Side-chain replacements in an antibody Fv modelled against a DUF1902 protein

The target was a DUF1902 domain-containing protein from Pseudomonadota, or possibly one domain of it.

Target sequence: MNPVIVVKAAFDAEAGVWIIESSDVHGLRIEAPTLEALVERIPVAIQDLLGTDLSDDALIDTPIEVIAHAGTRVRLSLAA

Starting Fv, with heavy chain (HC) and light chain (LC) each numbered sequentially: VH: QVQLQESGPGLVAPSQSLSITCTVSGFSLTNSIVNWVRQPPGKGLEWLGMIDDDGDTAYNSALKSRLSISKDNSKSQVFLKMNSLHTDDTARYYCARQLQTSLAYWGQGTTLTVSS VL: DIVLTQSPASLSASVGETVTITCRASGNIGIRLAWYQQKQGKSPQLLVYYNQFLGDGVPSRFSGSGSGTQYSLKINSLQPDDFGSYYCQHYDNNVFTFGGGTKLEIK

Folding the sequences together gives this model.
């Protein structure tokens, strides 16, 4: 069985974009304004980083799992 | 929000040196690659060089002997220095943030005129 | 040592037309081709990366295509805001290379 490529994404509130927090494939440095756009960009960036020859007849369909998180803040009254 | 802004001297005499500063915000230089590109008036884009997150550099081979790129991560600044200026170095100078294999964010550029 | 040759060097077209700009590479460059738009007096802006993906905020009437050594940027239904210069770009081994540019002017 081929291992799943895992990519962790986080929202960078200062930059206003989703970024790559960690990746099984080294060197992944993409960003996007939405998580959907980021997910669309991940496969081609991985192909590029791994030097995949797109004309090769023997390419293997490889799963990528994208795990995303975001944080936010709220101001609340202090409890007594 | 990612921003880059160049600042430089505007007018410099031939044979002197250029120093241009790129001030960045909305991202950290400790995990980013910044490139310098220039554009002579009415002409195309010419890549000058880059500095990566570790501080390693690469330069346009035709200009390498005159170029130096450095940065100060704590000040969010990247510096371009070019020695032995010619009138042919007259151009608009840009800094740009690299994402993978392309330049996704550009500064507004600063104009350098090399003239007596 | 990749050289990018753009054609045409300049092009006149009317609003509503569809135009195609080409970029020929001196060797096989794969997917590492990007396109930039530069309006008069403005900074370049990324239009297309990895040959086919649109940059942030780029309308879907722009598209990139090609492989090997021959690449094209297509602009459907030209708008007034599309006039300016267009550059292709290749990246390999920490080196960026730009094409000579194509100036798109209003007819």
């Amino acid at each position: 069985m081929n291992p799943v490529i895992v990519v962790k994404a986080a929202f960078d509130a200062e930059a206003g974009v989703w970024i790559i927090e960690s990746s099984d494939v080294h060197g992944l440095r993409i960003e996007a304004p939405t998580l959907e756009a980021l997910v669309e960009r991940i496969p081609v960036a991985i192909q590029d980083l791994l030097g995949t020859d797109l004309s090769d007849d023997a390419l293997i369909d490889t799963p990528i799992e994208v795990i995303a998180h975001a944080g936010t803040r709220v101001r609340l009254s202090l409890a007594a | 929000q990612v921003q880059l802004q160049e600042s430089g001297p505007g007018l410099v005499a031939p044979s002197q040196s250029l120093s241009i500063t790129c001030t960045v915000s909305g991202f950290s230089l400790t995990n980013s690659i910044v490139n310098w590109v220039r554009q002579p008036p009415g002409k195309g884009l010419e890549w000058l060089g880059m500095i990566d997150d570790d501080g390693d550099t690469a330069y346009n081979s035709a200009l390498k002997s005159r170029l130096s790129i450095s940065k100060d991560n704590s000040k969010s600044q990247v510096f371009l220095k070019m020695n032995s200026l010619h009138t042919d170095d007259t151009a608009r100078y840009y800094c740009a943030r690299q994402l993978q294999t392309s330049l996704a964010y550009w500064g507004q550029g600063t104009t350098l005129t090399v003239s007596s | 040592d990749i050289v990018l040759t753009q054609s045409p060097a300049s092009l006149s077209a009317s609003v509503g037309e569809t135009v195609t700009i080409t970029c020929r590479a001196s060797g096989n460059i794969g997917i590492r081709l990007a396109w930039y738009q530069q309006k008069q007096g403005k900074s370049p802006q990324l239009l297309v990366y990895y040959n086919q993906f649109l940059g942030d905020g780029v309308p879907s009437r722009f598209s990139g295509s090609g492989s090997g050594t021959q690449y094209s940027l297509k602009i459907n239904s030209l708008q007034p805001d599309d006039f300016g210069s267009y550059y292709c770009q290749h990246y390999d081994n920490n080196v960026f290379t730009f094409g000579g540019g194509t100036k798109l002017e209003i007819k």

All structures and binding outcomes described here were computed, and none was measured.

1. The first round made the replacement LC Ile31Phe in the starting design, which served as the reference, and the predicted outcome was a loss of affinity. In CDR-L1, the isoleucine had rested against target Asp48, whereas the larger phenylalanine lay against target Val44 and Gln47. HC Gln100 also gained a main-chain hydrogen bond with target Arg29. These new contacts apparently did not make up for the lost fit at Asp48, and the isoleucine was retained.

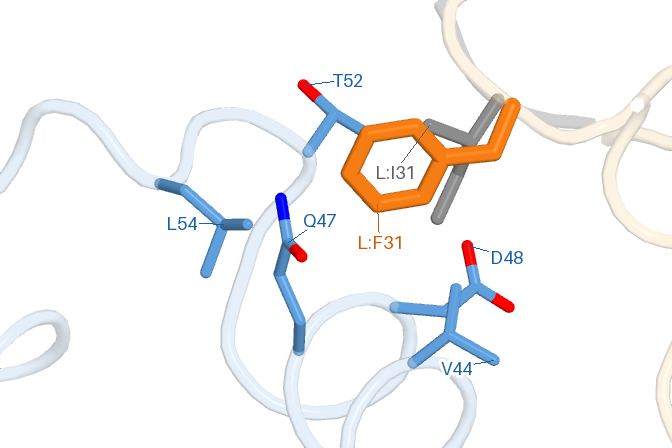
LC Ile31Phe near target Val44, Gln47 and Asp48, with the old side chain in gray, the new one in orange and target residues in blue. Each close-up shows one of several predicted models, with close polar atoms joined by dashes; a bond that most other predictions lack is treated as absent in the text.

2. The HC Thr30Asn variant was predicted to bind about as well as the reference. Neither residue made a lasting contact from this CDR-H1 position, so exchanging one small polar side chain for another probably mattered little. The reference was unchanged.

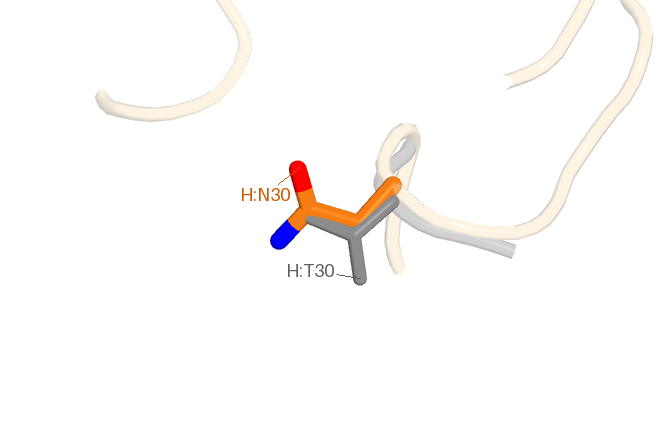
HC Thr30Asn, with no target residue near enough to be drawn.

3. With LC Tyr50Ile in place, the binder was expected to bind far worse. The CDR-L2 tyrosine had covered Val44, Ala45 and Asp48 on a target helix and formed a hydrogen bond with Asp48. The variant could not be placed on the target with confidence, so its contacts were unknown. A short, branched isoleucine presumably could supply neither the broad face of the ring nor its polar tip. Tyrosine was kept.

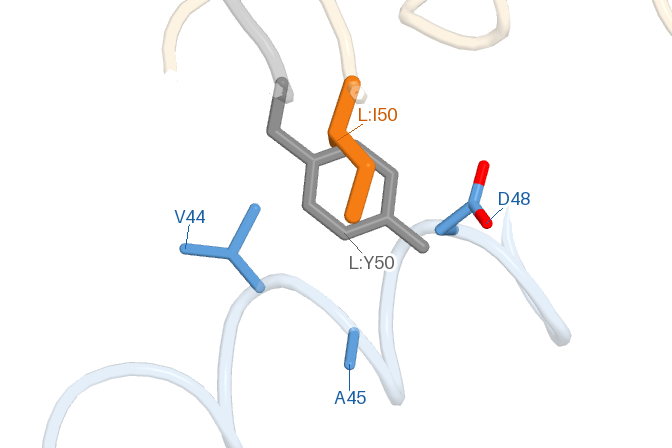
LC Tyr50Ile beside target Val44, Ala45 and Asp48.

4. As a result of HC Gln100Thr, predicted affinity was neither gained nor lost. The CDR-H3 glutamine had lain along target Leu28, Arg29 and Ile30 and hydrogen-bonded to the Arg29 backbone. Threonine still bonded to that backbone, added a link through its own main chain and packed against target Leu49 instead. Elsewhere, HC Ile33 met target Arg29, while LC Asp56 lost its salt bridge to target Arg41. The gains and losses seemed to cancel, and glutamine stayed.

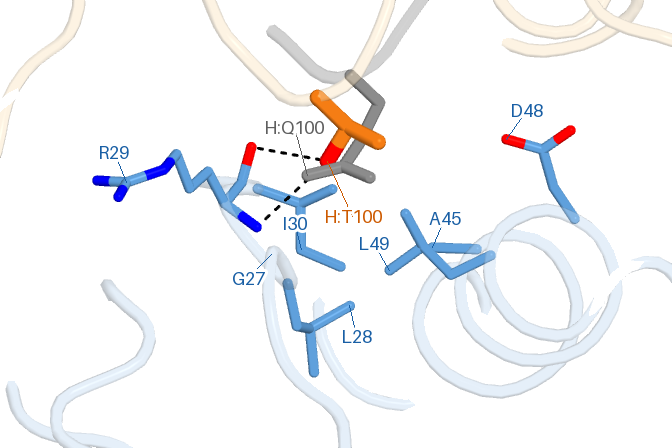
HC Gln100Thr among target Gly27 to Ile30, Ala45, Asp48 and Leu49.

5. The outcome of HC Asp53Glu + HC Leu99Val + LC Ile29Val was an improvement in modelled binding. In CDR-H2, the longer glutamate preserved the aspartate's salt bridge to target Arg29. In CDR-H3, valine packed against both target Ile30 and Glu31, where leucine had met only Glu31, and the neighbouring HC Gln100 gained hydrogen bonds to the backbone of target Gly27 and Ile30. LC position 29, in CDR-L1, had no persistent contact before or after. A closer fit of CDR-H3 to the target loop was a plausible explanation, but no single replacement could be credited. All three were carried into the new reference.

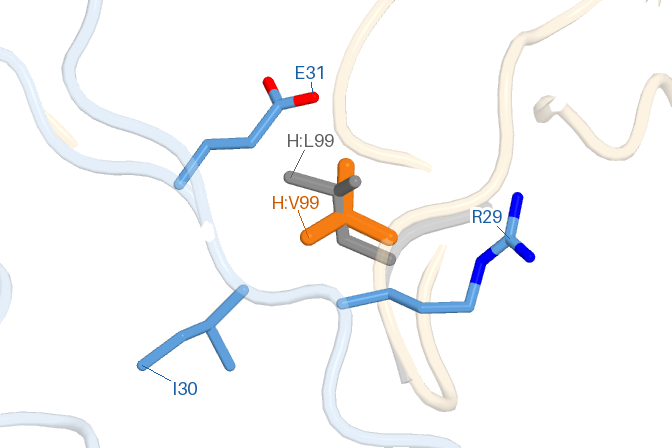
HC Leu99Val beside target Arg29, Ile30 and Glu31.

6. HC Gly26Ala likely left complex formation unaffected, according to the prediction. The CDR-H1 glycine had only grazed target Glu14 and Ala15, and the added methyl group settled against Glu14. So small a contact was apparently worth little, and the replacement was not adopted.

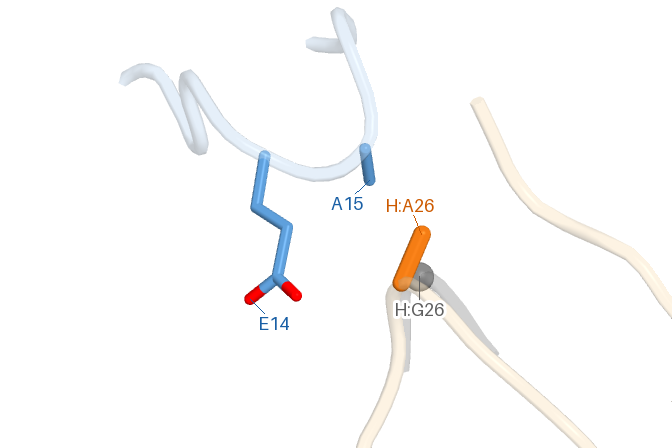
HC Gly26Ala next to target Glu14 and Ala15.

7. For LC Tyr50Met, the predicted outcome was a loss of affinity. Methionine held on to target Ala45 but gave up the tyrosine's packing against Val44 and Asp48, along with the hydrogen bond to Asp48. Although the loss was smaller than with isoleucine, it again suggested that hydrophobic character alone could not stand in for a flat ring bearing a hydroxyl. The reference kept its tyrosine.

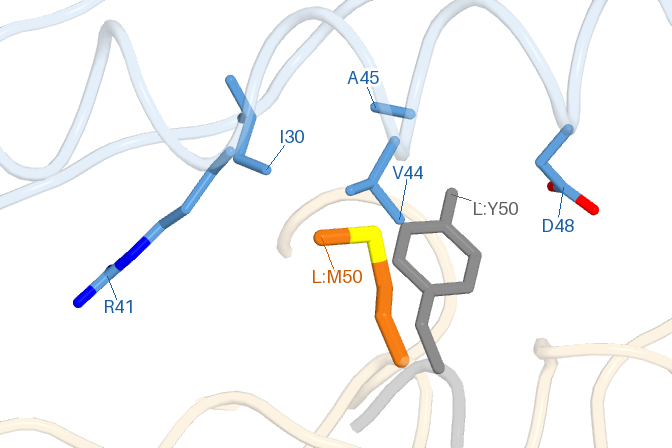
LC Tyr50Met with target Arg41, Val44, Ala45 and Asp48.

8. The HC Ile33Val + HC Thr101Asp + LC Tyr50Ile variant was predicted to bind far worse, and it yielded no reliable model of the complex. In the reference, HC Ile33 of CDR-H1 had no stable contact, and HC Thr101 of CDR-H3 only brushed target Asp48, which an aspartate might repel. LC Tyr50Ile had been very damaging alone in round 3 and could account for the result, leaving the effects of the HC replacements unresolved. None was kept.

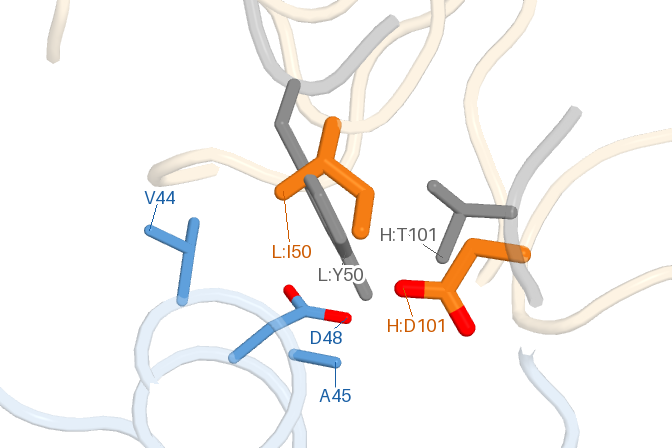
LC Tyr50Ile and HC Thr101Asp near target Val44, Ala45 and Asp48.

9. With HC Arg97Tyr + LC Ile31Asn + LC Asp56Trp in place, the binder was expected to bind far worse. The replacements removed the charges behind two salt bridges, from HC Arg97 in CDR-H3 to target Glu31 and from LC Asp56 in CDR-L2 to target Arg41. They also put a polar amide where LC Ile31 had packed against target Asp48. No dependable binding geometry emerged, so the loss could not be divided among the three. The reference stood.

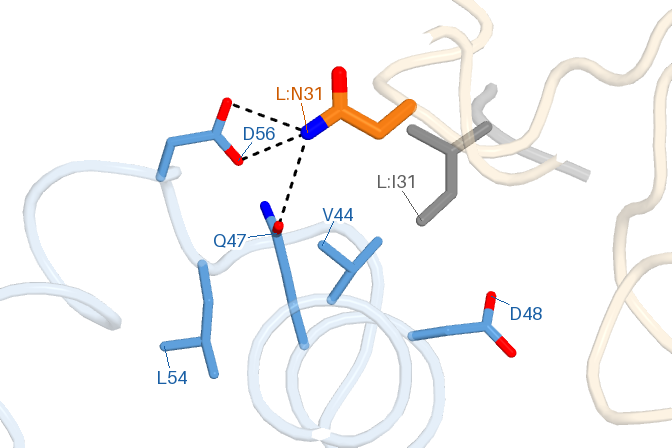
LC Ile31Asn near target Val44, Gln47 and Asp48.

10. As a result of HC Asn31Asp + LC Tyr50Ser + LC Asp56Leu, much predicted affinity was lost, and the binder's position on the target was again uncertain. HC Asn31 in CDR-H1 had used its backbone to bond with target Arg29, something aspartate could in principle also do. Serine, however, lacked the ring and reach of LC Tyr50, and leucine lacked the charge that paired LC Asp56 with target Arg41. The LC replacements were thus the likelier causes, though neither was tested alone. All three were discarded.

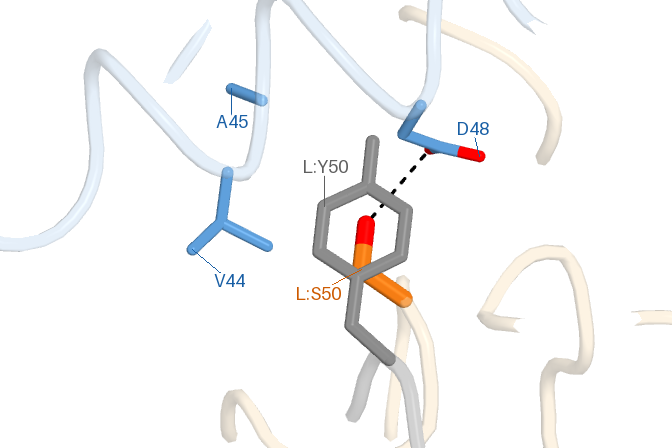
LC Tyr50Ser facing target Val44, Ala45 and Asp48.

11. The outcome of LC Tyr49Ser was an improvement in computed binding. This framework tyrosine, just before CDR-L2, had both packed against target Arg41 and hydrogen-bonded to it, whereas serine made no sustained contact with the target. The contacts therefore did not explain the gain, although they showed that a hydrogen bond in a model need not be a net benefit. The serine variant became the reference.

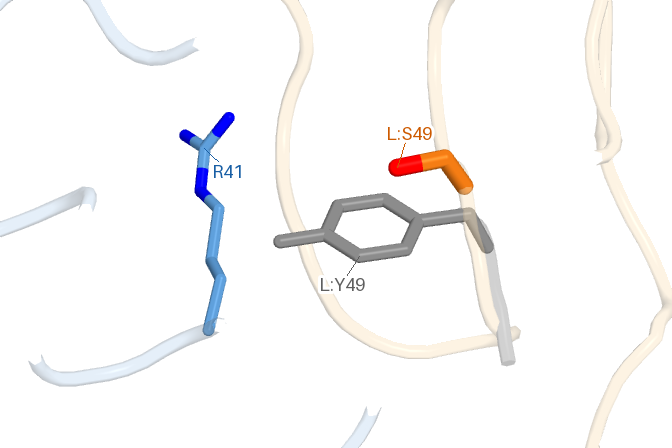
LC Tyr49Ser opposite target Arg41.

12. HC Val99Arg was predicted to disfavor complex formation strongly. Arginine still packed against target Glu31, but it lost the valine's contact with Ile30 and brought a positive charge close to target Arg41. Repulsion and poorer nonpolar packing probably outweighed a new contact between HC Ile33 and target Arg29. A nearby acid such as Glu31 was evidently not enough to make this site suit a basic residue, and valine was retained.

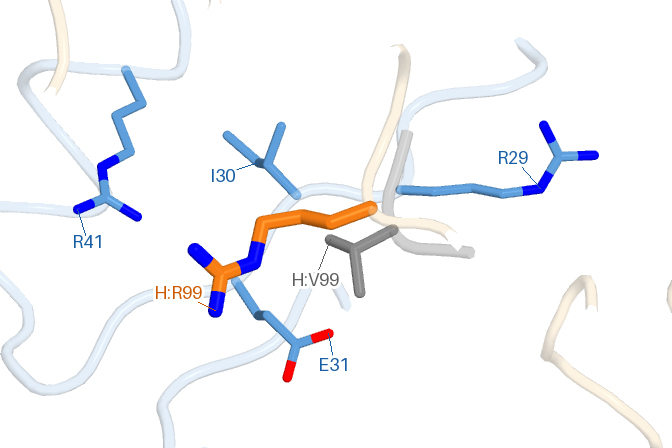
HC Val99Arg among target Arg29, Ile30, Glu31 and Arg41.

13. For LC Ser49Phe, the predicted outcome was a gain of affinity. Where serine had offered no regular contact, phenylalanine packed against target Arg41, and LC Asp56 re-formed its salt bridge with the same arginine. Aromatic rings often pair well with arginine side chains. Since serine had outperformed tyrosine and phenylalanine now outperformed serine, the ring seemed useful here and the tyrosine's hydroxyl unfavorable, perhaps because it constrained Arg41. Phenylalanine was carried forward in the new reference.

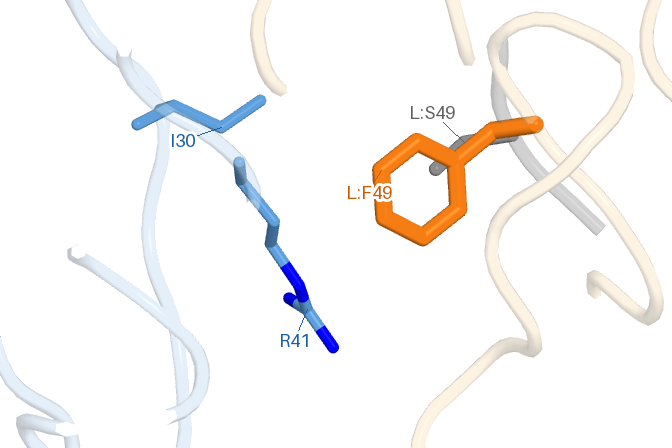
LC Ser49Phe near target Ile30 and Arg41.

14. The HC Phe27Tyr variant was predicted to bind about as well as the reference. The CDR-H1 phenylalanine had not engaged the target consistently, while tyrosine packed against target Ala15 and Glu31 and hydrogen-bonded to Glu31. That carboxylate already had HC Arg97 and HC Tyr105 as partners, which may explain why another added little. The replacement was not kept.

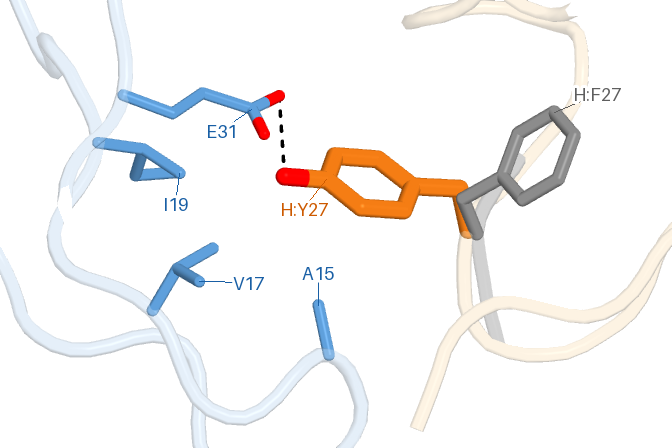
HC Phe27Tyr with target Ala15, Val17, Ile19 and Glu31.

15. With HC Arg97Tyr in place, the binder was expected to bind worse. Tyrosine packed against target Glu31 and hydrogen-bonded to it, but the arginine's salt bridge was gone, and HC Tyr105 lost its own hydrogen bond to Glu31. A neutral donor thus seemed a poor substitute for a complementary charge. The loss was milder than in round 9, implying that the LC replacements had also contributed there. Arginine stayed.

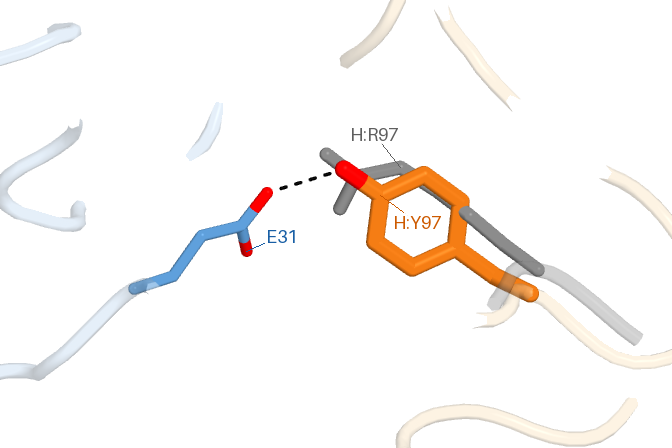
HC Arg97Tyr beside target Glu31.

16. As a result of LC Ile31Val + LC Tyr50Phe + LC Phe53Lys, predicted affinity fell. The valine retained contact with target Asp48 and added Val44. The new phenylalanine covered the same helix residues as LC Tyr50 but could not hydrogen-bond to Asp48. In CDR-L2, lysine kept the contact with target Val44 and bonded to the backbone of Glu40, but gave up the packing of LC Phe53 against Glu40 and Arg41. The missing hydroxyl or the missing ring could each have mattered, and the round did not separate them. The reference was unchanged.

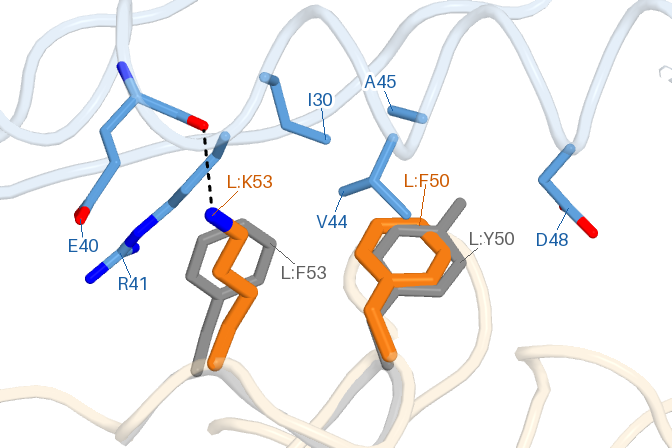
LC Tyr50Phe and LC Phe53Lys near target Glu40, Arg41, Val44, Ala45 and Asp48.

The best design overall came from round 13 and differed from the start by HC Asp53Glu + HC Leu99Val + LC Ile29Val + LC Tyr49Phe. It had a confidently modelled interface and was predicted to bind far better than the starting Fv.

Final sequence: VH: QVQLQESGPGLVAPSQSLSITCTVSGFSLTNSIVNWVRQPPGKGLEWLGMIDEDGDTAYNSALKSRLSISKDNSKSQVFLKMNSLHTDDTARYYCARQVQTSLAYWGQGTTLTVSS VL: DIVLTQSPASLSASVGETVTITCRASGNVGIRLAWYQQKQGKSPQLLVFYNQFLGDGVPSRFSGSGSGTQYSLKINSLQPDDFGSYYCQHYDNNVFTFGGGTKLEIK

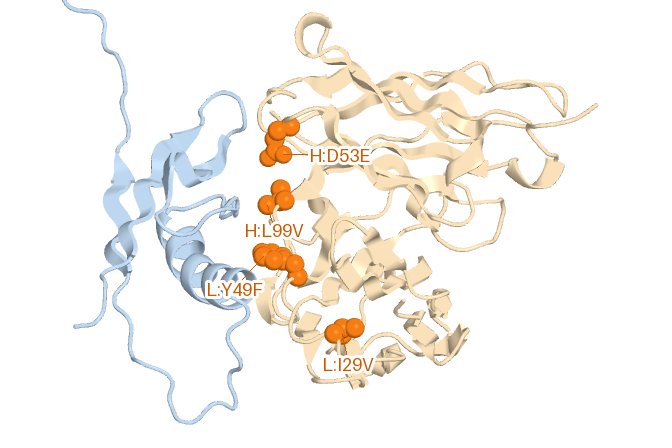
The whole final complex, with the target in pale blue, the binder in pale orange and side chains that differ from the start as orange spheres.

The predictions favored a binder that engaged two neighbouring parts of the target. Along the target loop from Gly27 to Glu31, they favored complementary charges, with an acid at HC 53 for Arg29 and arginine at HC 97 for Glu31, supported by HC Tyr105. A compact nonpolar residue suited HC 99, and a polar side chain able to bond to the target backbone, glutamine or threonine, suited HC 100.

On the target helix from Glu40 to Asp48, the preferred arrangement was largely aromatic. It placed tyrosine at LC 50 across Val44, Ala45 and Asp48, phenylalanine at LC 49 against Arg41, and phenylalanine at LC 53 alongside, though the last was never varied alone. LC Arg32 and LC Asp56 supplied opposite charges for target Asp48 and Arg41, respectively, and isoleucine served better than phenylalanine at LC 31. Extra contacts from HC 26 and HC 27 brought no clear benefit. The predictions weighed against removing the ring at LC 50, giving up the charge at HC 97, or placing a positive charge at HC 99 near target Arg41.